# Designing a nanobody against a DUF6488 family protein

The target is a DUF6488 family protein from Chitinimonas.

Target sequence: MKLWKQTLIGTLFALSTLAAHAHGNHGDEEPISKDGATARGNKVIEMLVDSKKLQLSWKMTSAKEISSRDTPNGPVWVVSYQNPAESDTAKRTLYIFLDDVGNYLGANHTGTL

Starting nanobody, numbered sequentially like the target: QVQLVESGGGLVQAGGSLRLSCAASGRTSSILDMGWFRQAPGKEREFVAVVDMRVDDTDYAHSVKGRFTISRDNAKNTVYLQMNSLKPEDTAVYYCAVVDDDSLLPRQSYWGQGTQVTVSS

Predicted complex (target, then binder):
């Protein structure tokens, strides 16, 4: 019956961020799968192209390798892409870093954090 | 989903020209980009060209830049590849590909069945 009090806070915080079910596989705060990390990496490619940080040909690439790396701040997904259309060989590989729930952490051409 | 049909392949002499077409049908309103790949016998499929279907942006593989031109006709959901100054190295099956806004899984491109281009010396 108290529907109106939930709209402001509960939807944004309690279910997605705070209530993150550390115990279940269905909550919004659960670690993403390898496939989820790949899908998220593809979205990061779109964002970087749209913001002019990458050229358009990167949207035609597929993830080459997907791995998880342990760090002091928790596990990090590393999704790599290869683009032979890049004339600069040092820029032909792109590494995208995601936290364990799929938030974008950064990208570079070396694979080092 | 999206279906792609390539056409316009054939046999042409080195130095000649050819124009490929790729018509998209089905759920075409979700298409973001369209492009071309090619696969020569015994080789991996390689990127050739891409066009953004919403803005005037294109990109090319280094090996075709200056010789090939990609263009679009949004009214027909069709892209074209104008291939000039053809070389025997351009001999391949040419595939059309689509990037759409439905990215629920690892990046996937819809592909056509391909059209053969043969450049004789």
């Amino acid at each position: 019956m108290k529907l109106w009090k939930q709209t402001l806070i509960g939807t944004l915080f309690a279910l997605s961020t705070l209530a993150a079910h550390a115990h279940g596989n269905h909550g919004d705060e659960e670690p993403i799968s390898k496939d989820g990390a790949t899908a998220r990496g593809n979205k990061v490619i779109e964002m970087l192209v749209d913001s002019k940080k990458l050229q358009l040909s990167w949207k035609m690439t597929s993830a080459k390798e997907i791995s998880s790396r342990d760090t002091p701040n928790g596990p990090v997904w590393v999704v790599s892409y290869q683009n032979p259309a890049e004339s600069d060989t040092a820029k032909r590989t792109l590494y995208i870093f995601l936290d364990d729930v799929g938030n974008y952490l950064g990208a570079n051409h070396t694979g080092t954090l | 989903q999206v279906q792609l049909v390539e056409s316009g392949g054939g046999l042409v002499q080195a130095g000649g020209s050819l124009r490929l077409s790729c018509a998209a049908s089905g759920r075409t309103s979700s298409i973001l980009d369209m492009g071309w790949f090619r696969q020569a016998p015994g080789k991996e499929r390689e990127f050739v060209a891409v066009v953004d279907m919403r803005v005037d942006d294109t990109d090319y593989a280094h090996s075709v830049k200056g010789r090939f031109t990609i263009s679009r006709d949004n009214a027909k959901n069709t892209v074209y590849l104008q291939m000039n100054s053809l070389k025997p190295e351009d001999t391949a099956v040419y595939y059309c590909a689509v990037v759409d806004d439905d990215s629920l899984l690892p990046r996937q491109s819809y592909w056509g069945q391909g059209t053969q281009v043969t450049v004789s010396s």

All structures and binding effects described here are computed predictions, not measurements.

1. What do D57N/L104G do to the starting design? The binder's D57 in CDR2 rests against target L56, and L104 in CDR3 grazes target A39. Result: the candidate is predicted to bind more tightly and becomes the parent. N57 still meets L56, while G104 has no stable partner. Nearby, the backbones of binder D101 and D102 hydrogen-bond to target K43, and L105 reaches target N42. Glycine may let the loop settle, though either mutation could be responsible.

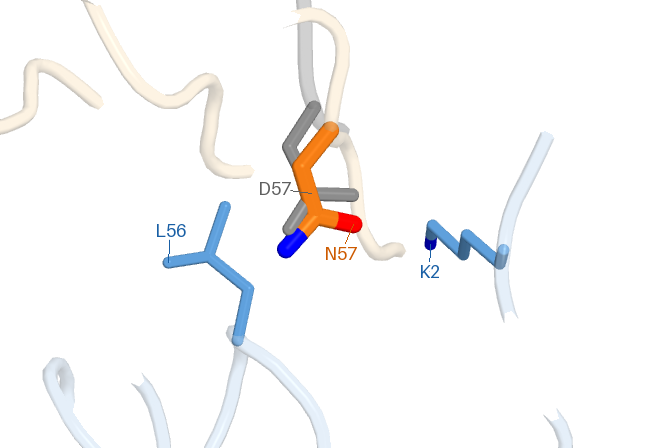
D57N beside target K2 and L56, with the old side chain gray, the new one orange and target residues blue. Only one of the repeated predictions is pictured each time, with dashes for its possible hydrogen bonds; the text goes by what most predictions agree on, which may be fewer bonds.

2. How does this parent respond to L32S/L105F? L32 in CDR1 brushes target E46 and K59, and L105 lies against target N42. Result: the candidate scores below the parent. The binder shifts, F105 finds no lasting contact, and binder D101 comes near target E46. Repulsion between those acids may contribute.

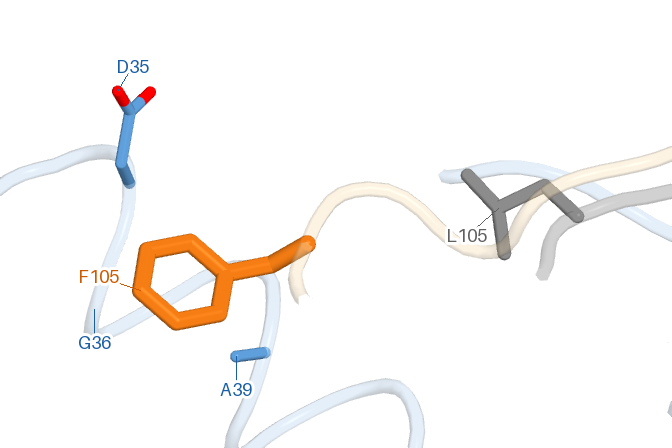
L105F near target D35, G36 and A39, with the old binder overlaid on the new pose.

3. What about L32S/D33V? Beside the lightly engaged L32, D33 forms a salt bridge with target K59. Result: the pair is expected to hurt. S32 has no stable contact, and V33 lies against target K59 and M60, with binder D52 taking over the salt bridge. The binder moves and framework F47 leaves M60, which may offset valine's new packing.

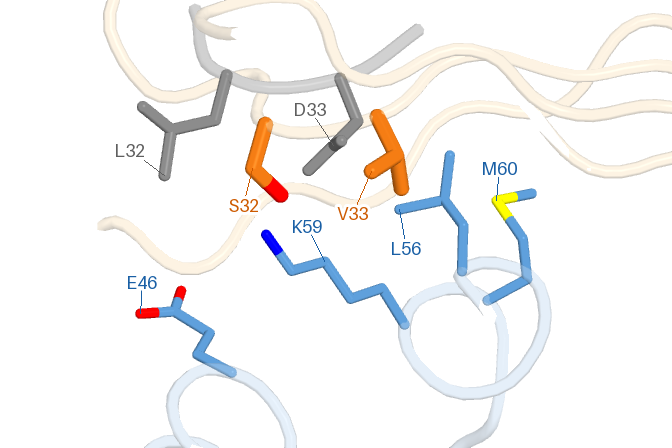
D33V and L32S with target E46, L56, K59 and M60.

4. What follows from L32S/D100T/L105F? These change L32 near target E46 and K59, L105 on target N42, and D100, a CDR3 residue with no regular partner. Result: this is a poorer predicted binder. None of the new side chains holds a contact, the pose changes, and binder F47 again leaves target M60. Adding D100T does not rescue L32S/L105F.

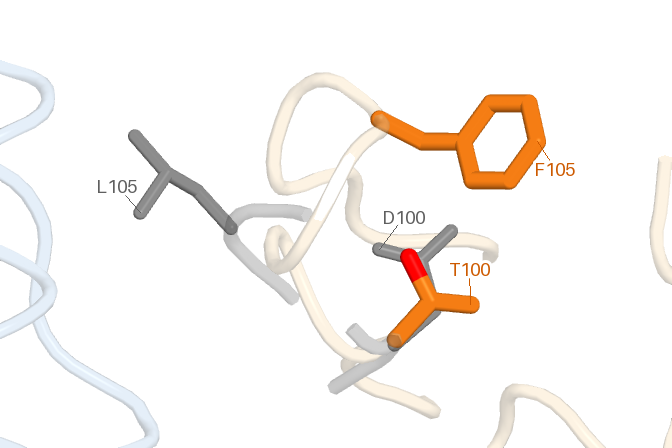
L105F and D100T, with the old binder overlaid on the new pose and no target residue close enough to draw.

5. Where do N57D/L105G/P106L lead? In the parent, these positions touch target L56, N42 and M60, respectively. Result: the candidate is predicted to bind much more weakly. D57 stays on L56, G105 only skims the target, and L106 lies on target T38 and A39 instead of M60. Losing proline while adding glycine may loosen CDR3, and the restored acid may also cost something.

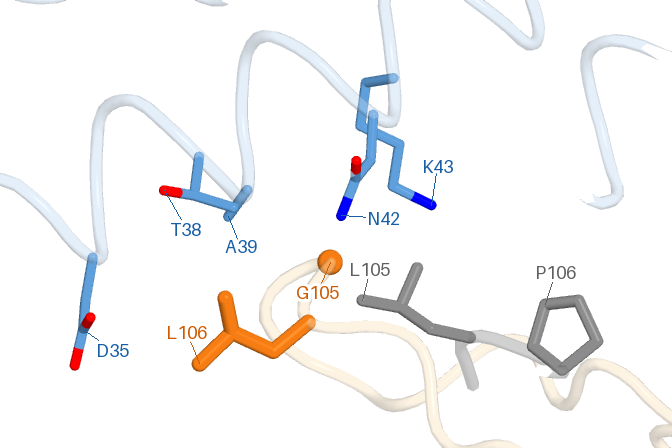
L105G and P106L near target D35, T38, A39, N42 and K43, with the old binder overlaid on the new pose.

6. What happens with D59I/S103K/P106A? Binder D59 in CDR2 touches target L56 and hydrogen-bonds to target S57, including its backbone. S103 grazes target K43, and P106 meets target M60. Result: the candidate scores far below the parent, with no reliable binding arrangement. Isoleucine cannot make aspartate's side-chain hydrogen bonds, and lysine could repel K43; both are plausible causes.

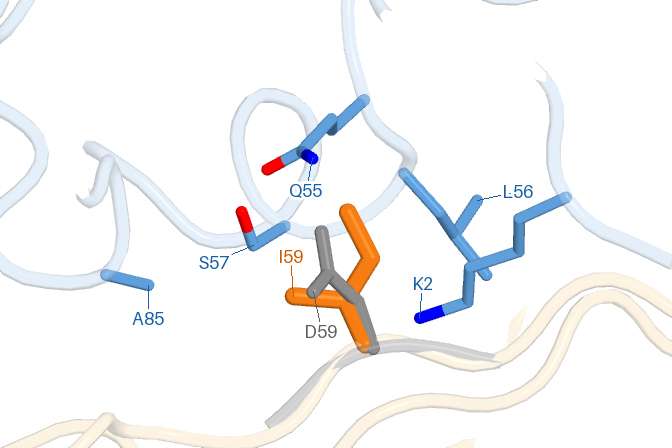
D59I overlaid on the parent's pose, near target K2, Q55, L56, S57 and A85.

7. How do D101V/L105F compare with the parent? D101 hydrogen-bonds through its backbone to target K43, while L105 contacts target N42. Result: the pair is predicted to be harmless but brings no gain, so it is not kept. V101 preserves the bond, which needs no particular side chain. F105 now rests on target D35 and T38, suggesting that its fit depends on the surrounding sequence.

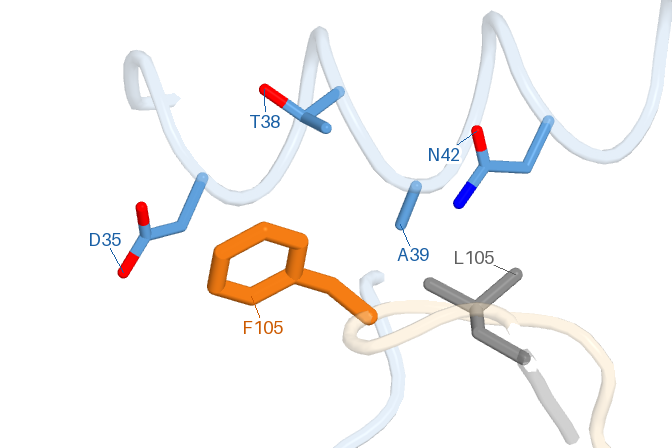
L105F near target D35, T38, A39 and N42, with the old binder overlaid on the new pose.

8. What is the effect of D56G/N57D/D102L? Binder D56 has no stable contact, N57 touches target L56, and D102's backbone bonds to target K43. Result: the set is predicted to be very harmful. D57 gains a salt bridge to target K52, but the binder shifts, G56 and L102 have no partners, and several CDR3 contacts disappear. The new charge pair apparently cannot compensate.

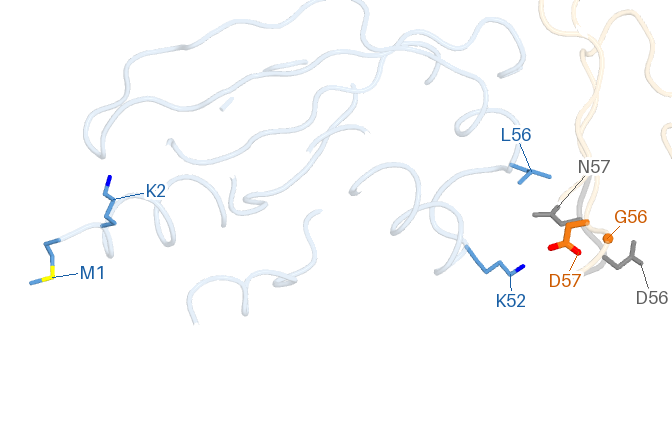
N57D and D56G with target M1, K2, K52 and L56.

9. And D33H/N57D? D33 pairs with the positive charge of target K59, and N57 sits against target L56. Result: this is a much poorer predicted binder. H33 contacts target K59 and M60 and D57 still touches L56, but the pose moves and binder D59 loses its bond to the backbone of target S57. Each return to D57 has fared badly, hinting that a neutral residue suits this spot, although the change never comes alone.

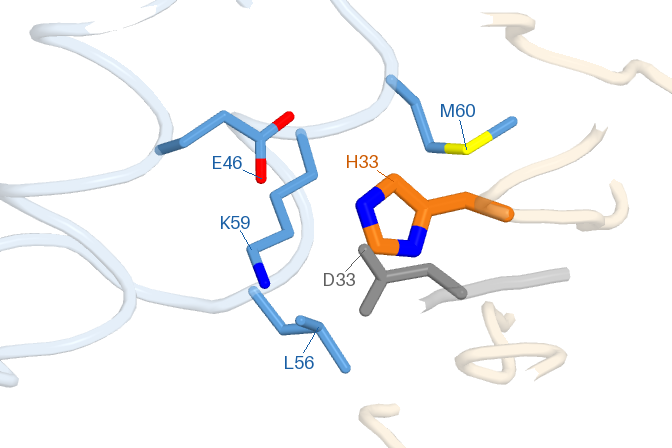
D33H with target E46, L56, K59 and M60.

10. What do G35R/D59Y/V99I bring? G35 in CDR1 and V99 in CDR3 lightly touch target M60, with V99 also near target K59. Binder D59 bonds to target S57. Result: the candidate scores far below the parent, and no convincing complex emerges. Arginine may crowd the space around M60, and tyrosine probably cannot reproduce aspartate's bonds.

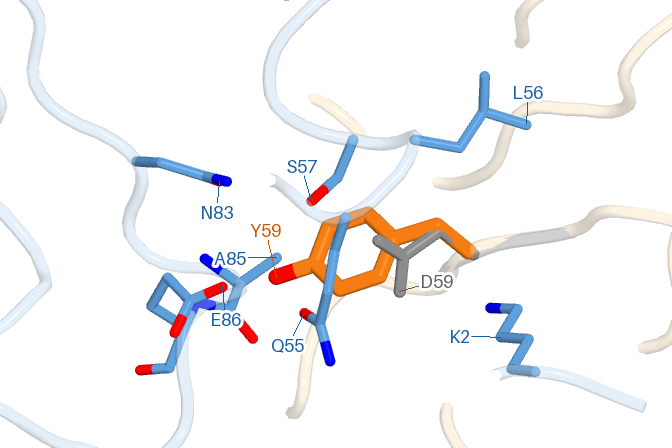
D59Y overlaid on the parent's pose, near target K2, Q55, L56, S57, N83, A85 and E86.

11. How does the binder fare with L32Y/D102N/L105G? L32 skims target E46 and K59, D102's backbone bonds to target K43, and L105 meets target N42. Result: these mutations are expected to hurt considerably. The binder repositions, none of the new residues keeps a contact, and P106 leaves target M60. As in candidate 5, glycine at 105 may make the loop too flexible.

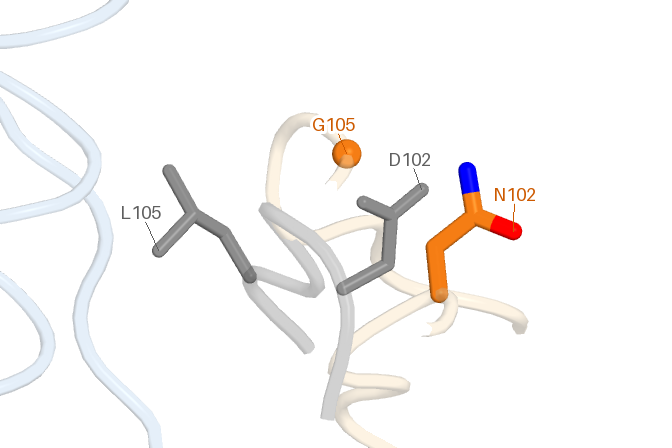
L105G and D102N, with the old binder overlaid on the new pose and no target residue near enough to draw.

12. What comes of G35T/S103I? Both original residues are small and make only glancing contact, G35 with target M60 and S103 with target K43. Result: the candidate is predicted to bind far more weakly, and its placement is uncertain. Both replacements branch close to the backbone, so one or both positions may lack room. Light contact need not mean spare space.

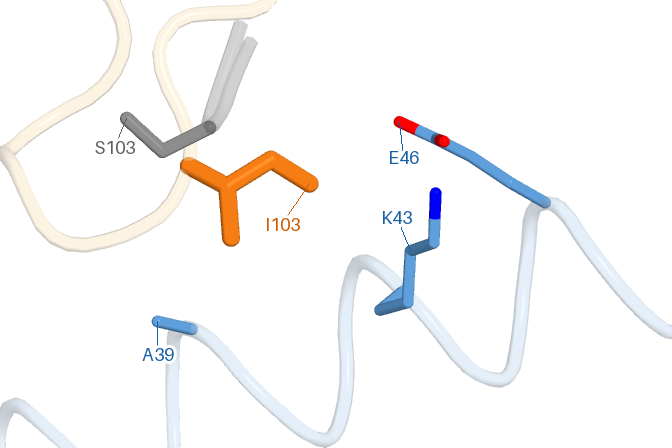
S103I with target A39, K43 and E46.

13. What changes with D33L/R107K? D33 has its salt bridge to target K59, while R107 in CDR3 has no consistent contact in this parent. Result: the pair is predicted to be strongly harmful. L33 lies on target K59 and M60, and K107 touches target N42 and bonds to K59's backbone. Binder D101 trades its backbone bond to target K43 for a salt bridge and approaches the like-charged target E46. These mixed changes do not explain so large a drop.

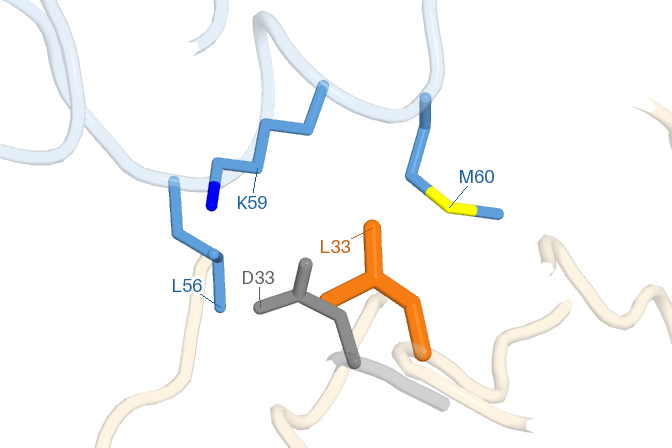
D33L with target L56, K59 and M60.

14. What do L32S/D101V do together? L32 brushes target E46 and K59, and D101's backbone bonds to target K43. Result: the candidate scores about level with the parent, which stays. S32 still grazes K59, and V101 again keeps the backbone bond. Binder D102 loses its bond to K43 and P106 leaves target M60, so those contacts seem dispensable.

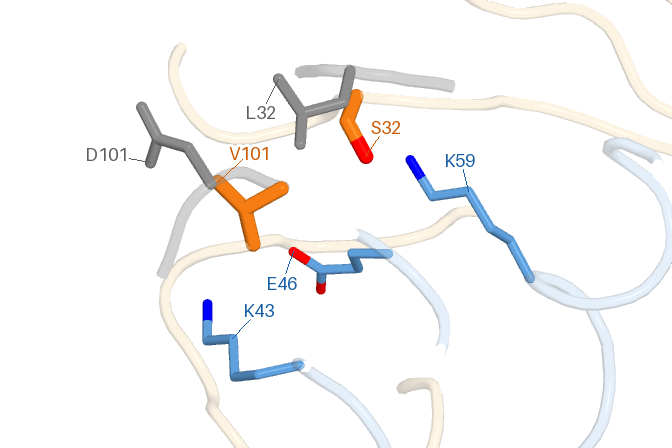
D101V and L32S with target K43, E46 and K59.

15. What about V50G/D59L/D101Y? V50 in CDR2 sits against target L56 and M60, D59 bonds to target S57, and D101's backbone bonds to target K43. Result: the candidate is a far poorer predicted binder, with no dependable pose. A likely reason is that it removes both hydrophobic packing and hydrogen bonds from the same patch.

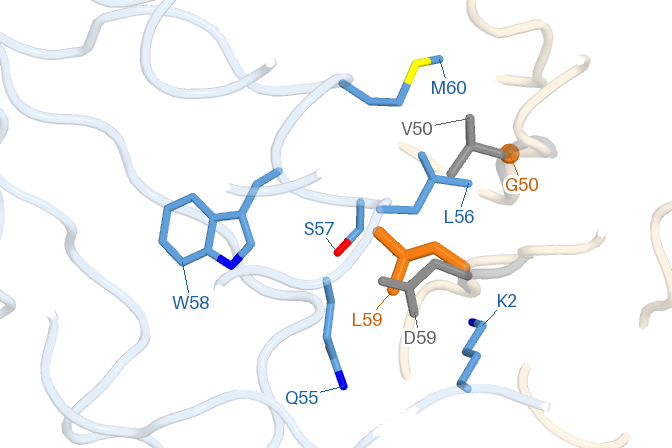
D59L and V50G overlaid on the parent's pose, near target K2, Q55, L56, S57, W58 and M60.

16. Where do D33V/D56P/Q108P take the design? D33 forms the salt bridge with target K59, while binder D56 and CDR3's Q108 have no stable contacts. Result: the candidate is predicted to bind much more tightly and becomes the parent. V33 packs against target K59 and M60, P108 grazes M60, and P56 has no steady partner. Binder L32 settles on target E46, while the bonds from D101 and D102 to target K43 disappear. The prolines may stiffen their loops in a favorable shape. D33V also appeared in the weaker candidate 3, so valine alone cannot be credited.

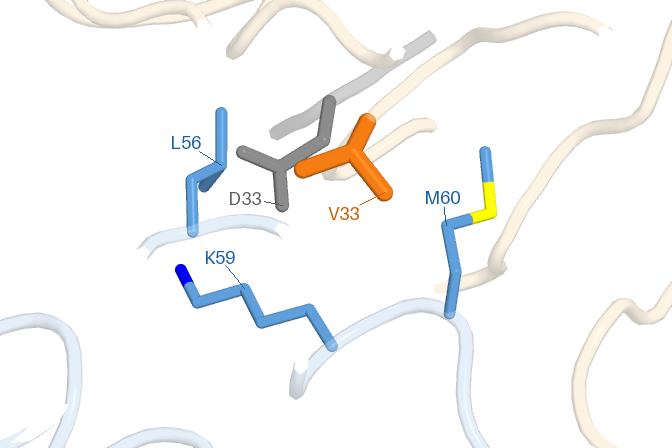
D33V with target L56, K59 and M60.

17. How does this parent take M34V/D59Y/R107N? M34 in CDR1 brushes target M60, and D59 now hydrogen-bonds to target Q55, L56 and S57. R107 touches target N42 and forms a salt bridge with target E46. Result: the candidate scores below the parent. V34 loses contact, Y59 rests on Q55 and S57 without hydrogen bonds, and N107 bonds through its backbone to target S62. The lost polar interactions probably outweigh these replacements.

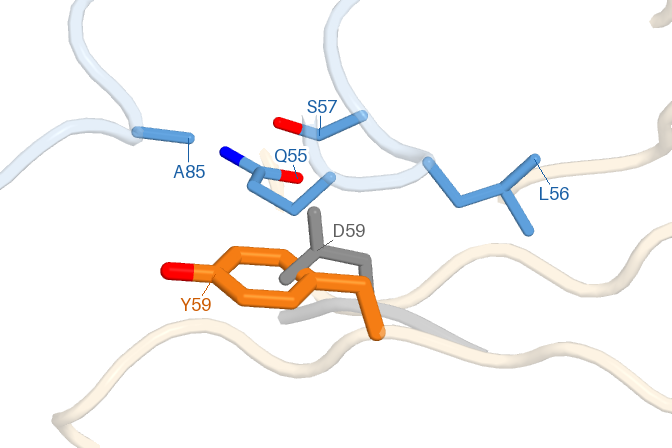
D59Y with target Q55, L56, S57 and A85.

The best design is candidate 16, which carries D33V/D56P/D57N/L104G/Q108P. It has a confidently modelled interface and is predicted to bind much more tightly than the start.

Final sequence: QVQLVESGGGLVQAGGSLRLSCAASGRTSSILVMGWFRQAPGKEREFVAVVDMRVPNTDYAHSVKGRFTISRDNAKNTVYLQMNSLKPEDTAVYYCAVVDDDSGLPRPSYWGQGTQVTVSS

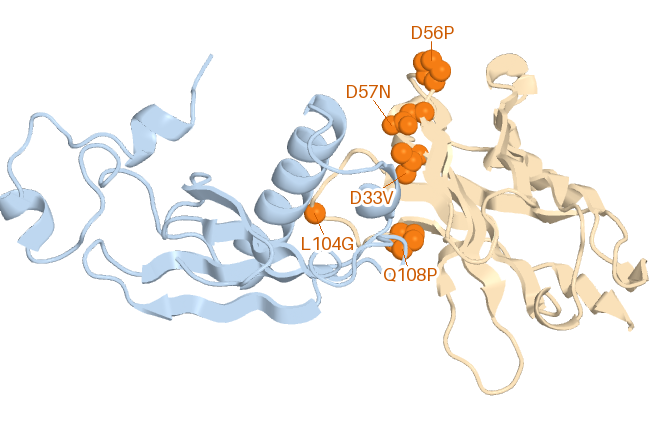
The final complex, with the target pale blue, the binder pale orange and side chains that differ from the start as orange spheres.

What does this target want? The predictions favor hydrophobic cover for its helical L56 and M60: binder V33, F37, F47, V50 and V99 surround M60, and V50 also meets L56. Beside that patch, they favor aspartate at binder 59, hydrogen-bonding to target Q55 through S57, and neutral asparagine at binder 57. Binder D52 pairs with target K59, despite lying near target D50. In CDR3, a small polar S103 bonds to target A39 and N42, and positive R107 pairs with target E46. Glycine at 104 and prolines at 56 and 108 accompany the gains, perhaps by shaping the loops.

The predictions argue against replacing binder D59 with hydrophobic or aromatic residues, enlarging G35 or S103, restoring aspartate at 57, or putting glycine at 50 or 105. Every candidate combines mutations, so these position-by-position preferences remain inferences.